The target was the large ribosomal subunit protein uL11 from Candidatus Thorarchaeota.

Target sequence: MCCVRAESTASGVVLKLSEKDVIVDAMVEGGKASGGPPIGPALGPTGVNIFQVVTKINEITQPFAGLKVPVKIIVNPNDKSFEVEVGTPPTSALILKEVGAAKGSGEPNTNIVGNITLDQMKSVAKGKESDLSALTMKGAVMIISGTCGQMGVTIEGKTAKEFQAEVREGTWDAQLDEPLRE

Starting minibinder: PSPEAEQRQYLRAMRNFVEYLEVEGDVSDATMARVKRLYREVIAEYERNGSVDMEEARRRLIAILNQ

Backbone model:
């Protein structure tokens, strides 16, 4: 992952996809988010209009009224723009679900916990499109394969390094020729 | 934002929430099968009509999760 990190903010928000973006994860009751903790203090240092963010959260989560909904707030602190979406589990959790493993490997080089197919990786990529710096499915798959290697998951029966080399050489281009975004 | 864009935003939010429930939601396999069936029906409704009755989908989802 080409993850450019910001310094910690006051609320401990750490972000990962860009040094410029601040990402806040929170659980809200659908339609009933407020500007109080944890959202307000997390967003205060960015200078974003917290009222506008909360309004957008409530718009997106209103169809889930009565339920607790994970939300992800992505702020560009340079121009104070923001996006809100319903959050997904971390990439590692999605990989574990796809391969049917309970945990990643403590020794990823020697203790393999599962194997993921390319179709499964594409499904993970589509679920994480907003979190990835990639513009194409090929780029997204390269990023996700690195996570697979870190957790002891092989890809199409190969190590992450072997698979990534094949992707760079174009071996998988026919299977990766589809849009990352719908 | 267009009405089509709002429908697509809803479908993305629903997909993400279904994934959340499956991985983090501590939901029984039987309940999760019902949630996934609802999601497929929501997608099929969108494909047939170009829109989804979001309030009906919400009511059904709550009923499944509260059983």
């Amino acid at each position: 992952m080409c993850c450019v990190r910001a310094e910690s903010t006051a609320s401990g928000v750490v972000l990962k996809l860009s040094e410029k973006d601040v990402i806040v994860d929170a659980m809200v009751e659908g339609g009933k988010a407020s500007g109080g903790p944890p959202i307000g203090p997390a967003l205060g240092p960015t200078g974003v209009n917290i009222f506008q963010v909360v309004t957008k959260i409530n718009e997106i989560t209103q169809p889930f009224a009565g339920l607790k909904v994970p939300v992800k707030i992505i702020v560009n602190p340079n121009d104070k723009s923001f996006e809100v979406e319903v959050g997904t589990p971390p990439t590692s959790a999605l990989i574990l679900k796809e391969v049917g493993a309970a945990k990643g490997s403590g020794e990823p080089n020697t203790n393999i916990v599962g194997n993921i197919t390319l179709d499964q990786m594409k499904s993970v990529a589509k679920g994480k499109e907003s979190d990835l710096s990639a513009l194409t499915m090929k780029g997204a798959v390269m990023i996700i394969s690195g996570t697979c290697g870190q957790m002891g998951v092989t890809i199409e029966g190969k190590t992450a390094k072997e698979f990534q080399a094949e992707v760079r050489e174009g071996t998988w281009d026919a299977q990766l020729d589809e849009p990352l975004r719908e | 934002p267009s009405p089509e864009a709002e429908q697509r935003q809803y479908l993305r939010a629903m997909r993400n929430f279904v994934e959340y429930l499956e991985v983090e939601g501590d939901v029984s396999d039987a309940t999760m099968a019902r949630v996934k069936r609802l999601y497929r029906e929501v997608i099929a409704e969108y494909e047939r009509n170009g829109s989804v009755d979001m309030e009906e989908a919400r009511r059904r989802l709550i009923a499944i999760l509260n059983q």

Binding was never measured: all structures and outcomes here are a model's predictions.

The first design put lysine in place of the binder's Arg15, which grazed target Lys126, and asparagine in place of Arg58, which lay against target Pro63, Phe64 and Ala65. It was far inferior to the starting design by the score. No reliable binding pose emerged. Asparagine may be too short to cover that stretch of target loop, but the effects of the two substitutions could not be separated.

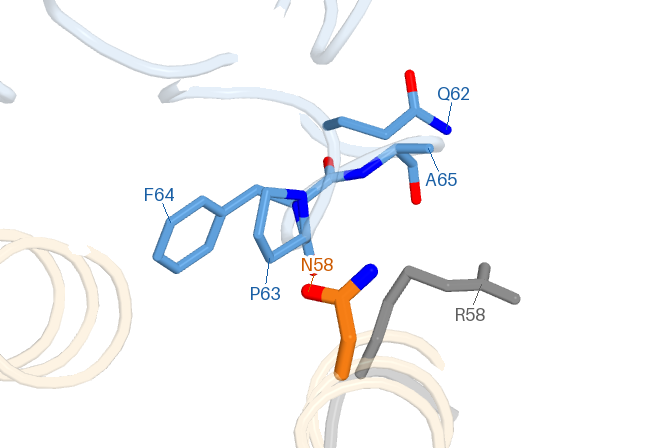
Asparagine in place of Arg58, laid onto the earlier pose near target Gln62, Pro63, Phe64 and Ala65, with the old side chain gray, the new one orange and target residues blue. These views use one predicted model apiece and draw its polar contacts as dashes; some don't hold up in repeat predictions, and the text doesn't count them.

Methionine was tried in place of the binder's Gln9, which hydrogen-bonded to target Lys56 and rested on Ile60. The modelled interface deteriorated sharply, and the binder could not be placed with confidence. Methionine can offer a nonpolar surface to isoleucine but lacks the amide oxygen that accepts a hydrogen bond from lysine, a likely reason for the loss.

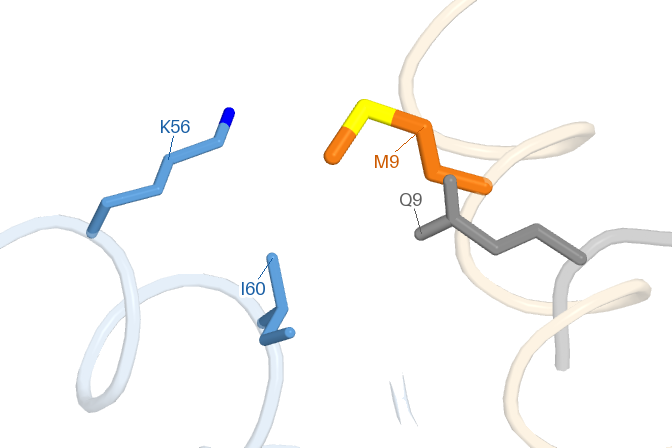
Methionine in place of Gln9, with target Lys56 and Ile60.

The binder's Glu19 only brushed target Thr88, Pro89, Leu94 and Gly127. With glutamine in its place, the modelled interface improved, and this design became the running best. Gln19 settled against target Leu94. Glutamine keeps glutamate's shape without the charge, which probably made it easier to shield from water beside a nonpolar side chain.

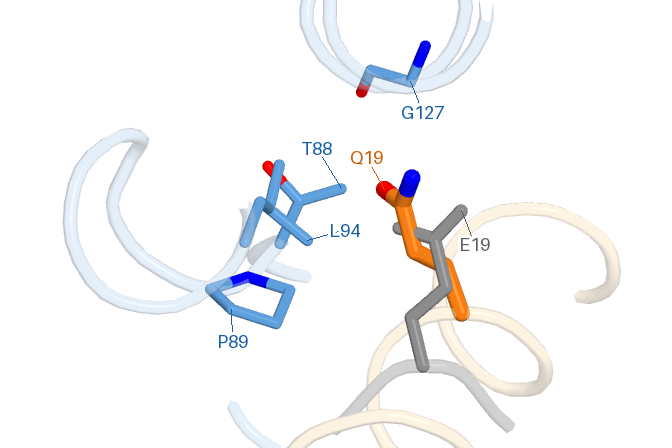
Glutamine in place of Glu19, with target Thr88, Pro89, Leu94 and Gly127.

On that background, phenylalanine went in place of the binder's Met54, which had marginal contact with target Pro63. By the score, the design was far inferior. The ring found no lasting contact, and although binder Leu61 reached target Phe64, binder Arg58 lost a hydrogen bond to the backbone of target Ala65. A rigid ring may have disturbed the neighboring packing where flexible methionine fitted.

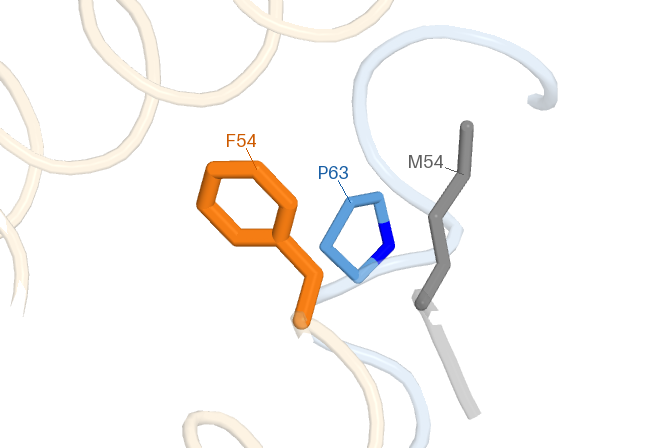
Phenylalanine in place of Met54, with target Pro63.

Another design had methionine in place of the binder's Tyr10, which sat against target Pro63. The modelled interface deteriorated greatly, leaving no dependable pose. Aromatic rings stack well on proline, and a flexible chain probably could not supply the same flat face.

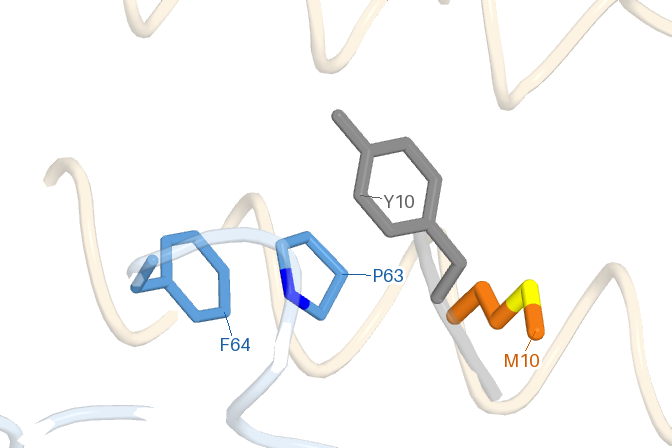
Methionine in place of Tyr10, with target Pro63 and Phe64.

The binder's Phe17 nestled among target Phe64, Leu67, Val69 and Pro70. Tyrosine in its place left the score essentially unchanged, so phenylalanine stayed. Tyr17 kept those contacts and added a hydrogen bond to the backbone of target Lys68. That bond may only have repaid the cost of taking the hydroxyl out of water.

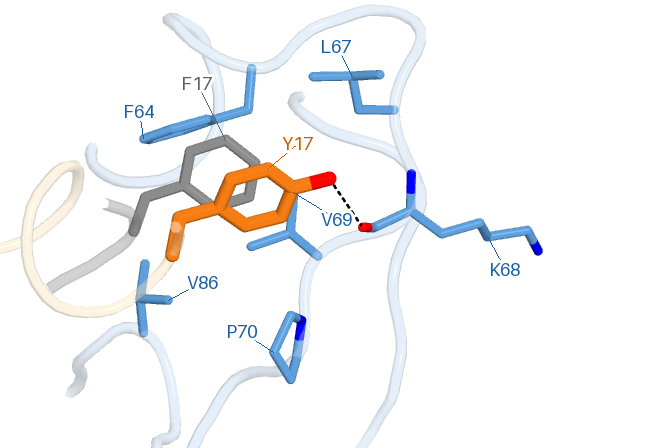
Tyrosine in place of Phe17, with target Phe64, Leu67, Lys68, Val69, Pro70 and Val86.

Valine in place of the binder's Tyr20, which leaned on target Pro70, was combined with tyrosine in place of Glu22, which in the running best hardly reached target Lys97. The pair proved far inferior by the score and gave no trustworthy pose. Losing the ring against proline was a plausible cause, as was valine's poor fit to helices, though Tyr22 could also have contributed.

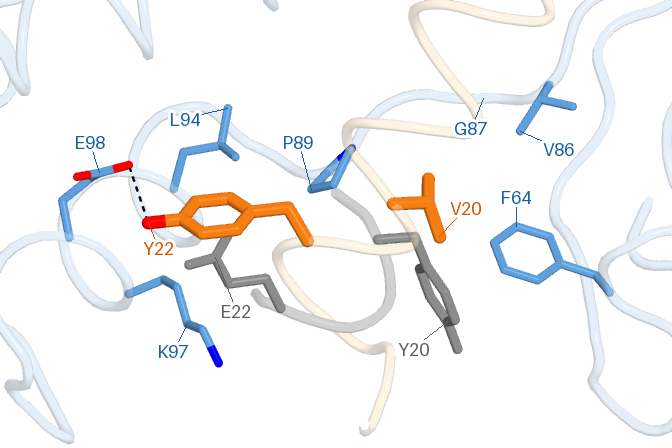
Valine in place of Tyr20 and tyrosine in place of Glu22, with target Phe64, Val86, Gly87, Pro89, Leu94, Lys97 and Glu98.

Aspartate was placed at the binder's Glu6, a residue with no stable target contact. The modelled interface deteriorated markedly. Asp6 made no steady contact either, while binder Arg58 lost its packing and hydrogen bond with target Ala65, and binder Leu61 met target Phe64. Aspartate's weaker preference for helices might have mattered, but the contacts at position 6 did not explain the result.

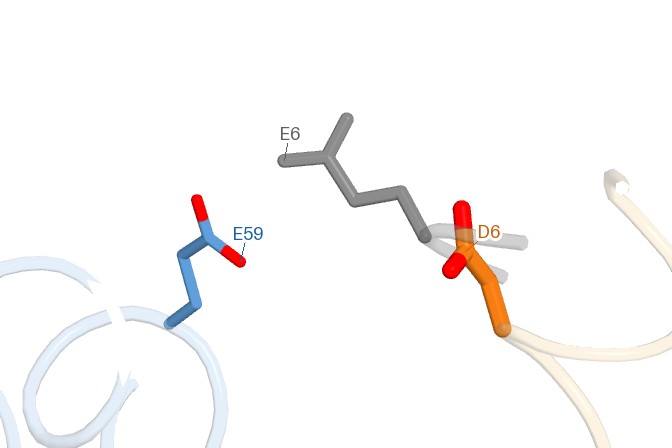
Aspartate in place of Glu6, with target Glu59.

The next design carried valine in place of the binder's Ala13, which fitted against target Phe64 and Val86, and leucine in place of Ile62, which touched target Leu67. It was far inferior by the score, and its pose was uncertain. A branched side chain may have crowded the space that alanine occupied, although the reshaping at position 62 could not be ruled out.

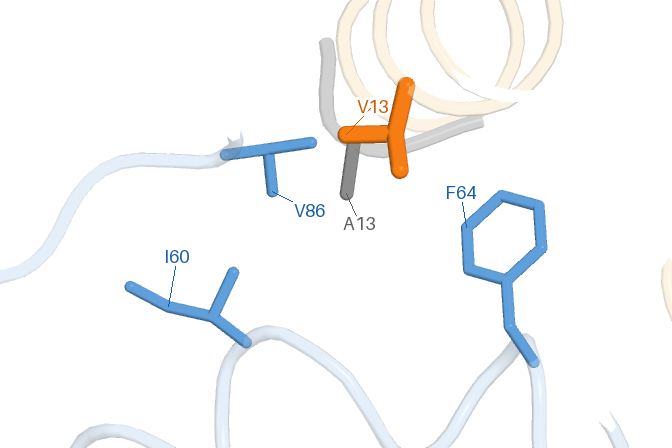
Valine in place of Ala13, with target Ile60, Phe64 and Val86.

Glutamate in place of the binder's Tyr20 came with lysine in place of Glu24; the original residues rested on target Pro70 and Pro89, respectively. A steep deterioration of the modelled interface followed, with no credible pose. Charged glutamate would be a poor replacement for a ring on proline, but the charge reversal at position 24 may have been responsible too.

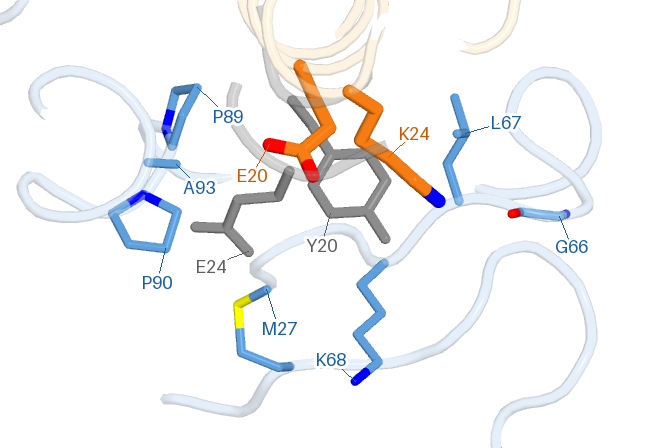
Glutamate in place of Tyr20 and lysine in place of Glu24, with target Met27, Gly66, Leu67, Lys68, Pro89, Pro90 and Ala93.

Arginine was then put in place of both the binder's Gln19, which contacted target Leu94, and Tyr20, which contacted target Pro70. This design was far inferior by the score. The model found no convincing pose, perhaps because both substitutions brought charge to nonpolar surfaces. For position 19, that reading would agree with the earlier benefit of removing a charge.

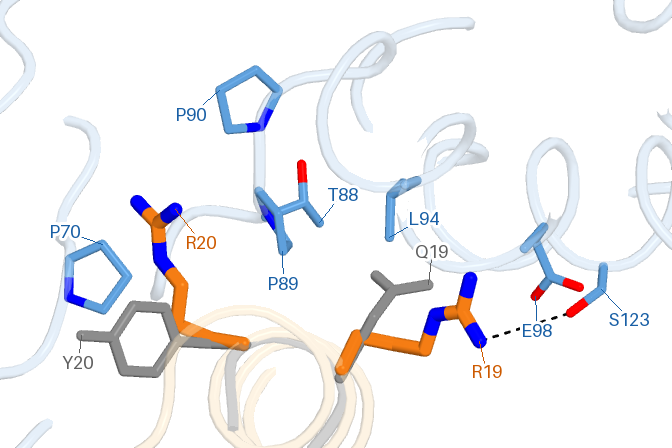
Arginine in place of Gln19 and Tyr20, with target Pro70, Thr88, Pro89, Pro90, Leu94, Glu98 and Ser123.

Leucine alone was tried in place of the binder's Glu22, which still only skimmed target Lys97. The design was superior by the score and took over as the running best. Leu22 packed against Lys97; elsewhere, binder Leu61 gained contact with target Phe64, and binder Glu24 slipped off target Pro89. Lysine has a long hydrocarbon stem beneath its charged tip, and covering that stem was probably worth more than a loose attraction between charges.

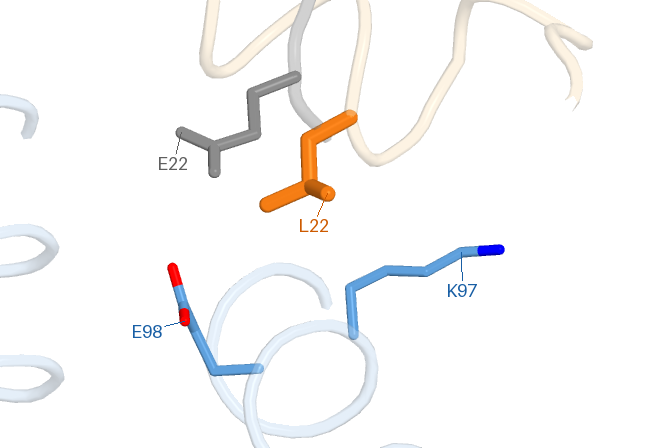
Leucine in place of Glu22, with target Lys97 and Glu98.

With Gln19 and Leu22 carried forward, arginine went in place of the binder's Glu6, which had no persistent target partner. The modelled interface held about level, and the substitution was not kept. Arg6 merely grazed target Glu59, apparently too lightly to help. Since a charge reversal was tolerated here, the earlier loss with aspartate more likely reflected side-chain length or helix preference.

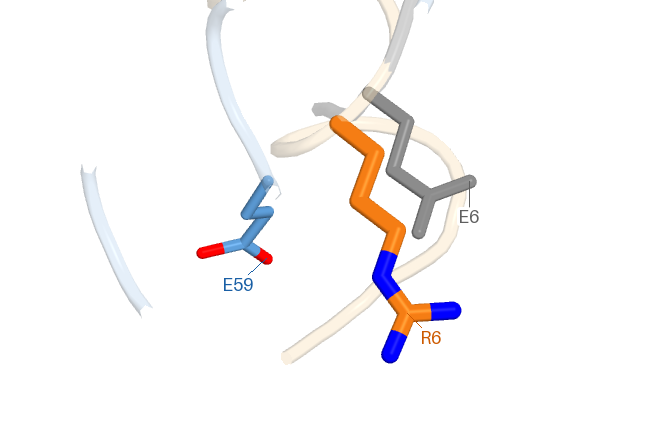
Arginine in place of Glu6, with target Glu59.

The binder's Asn16 hydrogen-bonded to the backbone of target Val86 and lay against Val86 and Thr88, while the binder's Thr31 had no regular target contact. With lysine in place of Asn16 and alanine in place of Thr31, the modelled interface improved, giving a new running best.

Lys16 kept the packing, formed salt bridges with target Glu85 and Glu129, and hydrogen-bonded to the backbone of Gly127 instead of Val86. Binder Arg15 lost its salt bridge to Glu129 and its hydrogen bond to the backbone of target Lys126, and sat near that lysine's like charge. Binder Arg12 packed against the similarly charged target Arg181. Ala31 remained without a steady partner. Lysine's reach to the acidic residues was the likelier source of the gain, but neither substitution was tested alone.

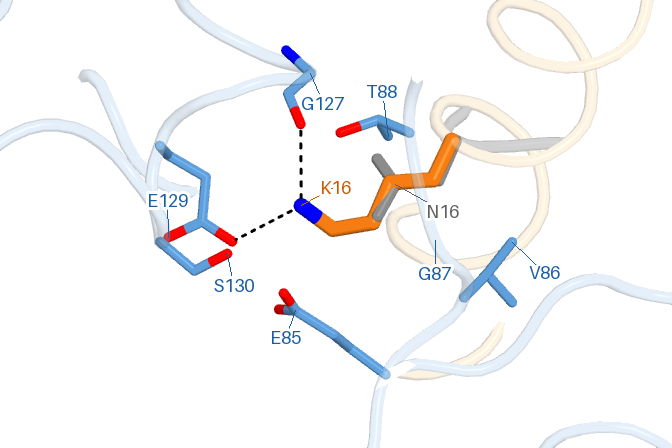
Lysine in place of Asn16, with target Glu85, Val86, Gly87, Thr88, Gly127, Glu129 and Ser130.

On this background, tryptophan was tried in place of the binder's Phe17, still seated among target Phe64, Leu67, Val69 and Pro70. The result was inferior by the score. Trp17 hydrogen-bonded to the backbone of target Lys68 but lost Pro70. Binder Tyr20 gained contact with target Met27, while binder Arg12 let go of target Arg181 and Glu182. The larger ring probably fitted less well and shifted the helix, and, as with tyrosine, the added hydrogen bond brought no net benefit.

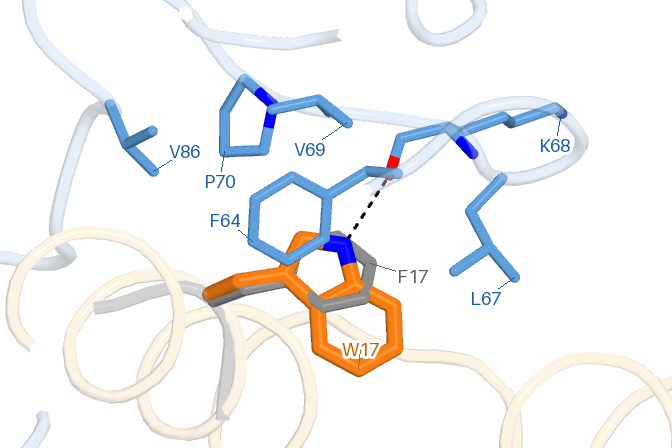
Tryptophan in place of Phe17, with target Phe64, Leu67, Lys68, Val69, Pro70 and Val86.

The best design overall had lysine in place of Asn16, glutamine in place of Glu19, leucine in place of Glu22 and alanine in place of Thr31. It was far superior to the start by the score, and its interface was predicted with confidence.

Final sequence: PSPEAEQRQYLRAMRKFVQYLLVEGDVSDAAMARVKRLYREVIAEYERNGSVDMEEARRRLIAILNQ

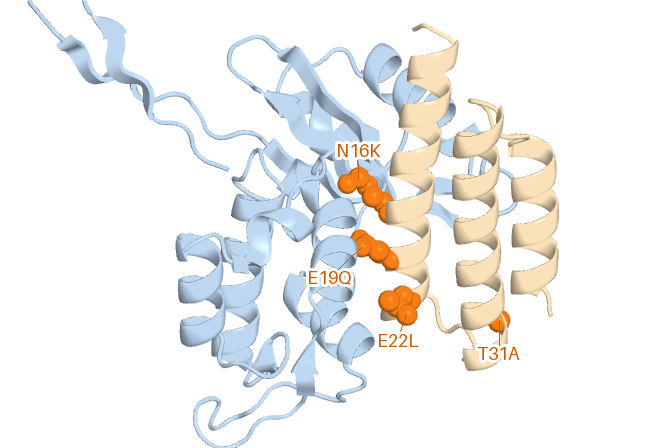
The whole final complex, with the target pale blue, the binder pale orange and the side chains that differ from the start as orange spheres.

Against this target, the predictions favored nonpolar cover for the surface running from Pro63 to Pro70. The binder's first helix supplied Tyr10, Ala13, Met14, Phe17 and Tyr20, and its third helix supplied Met54, the long side chain of Arg58, Leu61, Ile62 and Leu65. Position 10 favored its aromatic ring, and position 17 a ring the size of phenylalanine or tyrosine. Around that core, the predictions favored binder Gln9 to hydrogen-bond with target Lys56, neutral glutamine at 19 beside target Leu94, leucine at 22 along target Lys97, and probably lysine at 16 to reach target Glu85 and Glu129.

They disfavored aspartate at binder position 6, methionine at 9 or 10, tryptophan at 17 and phenylalanine at 54. More tentatively, because these substitutions came only in pairs, they argued against enlarging Ala13, shortening Arg58 or giving up the ring of Tyr20.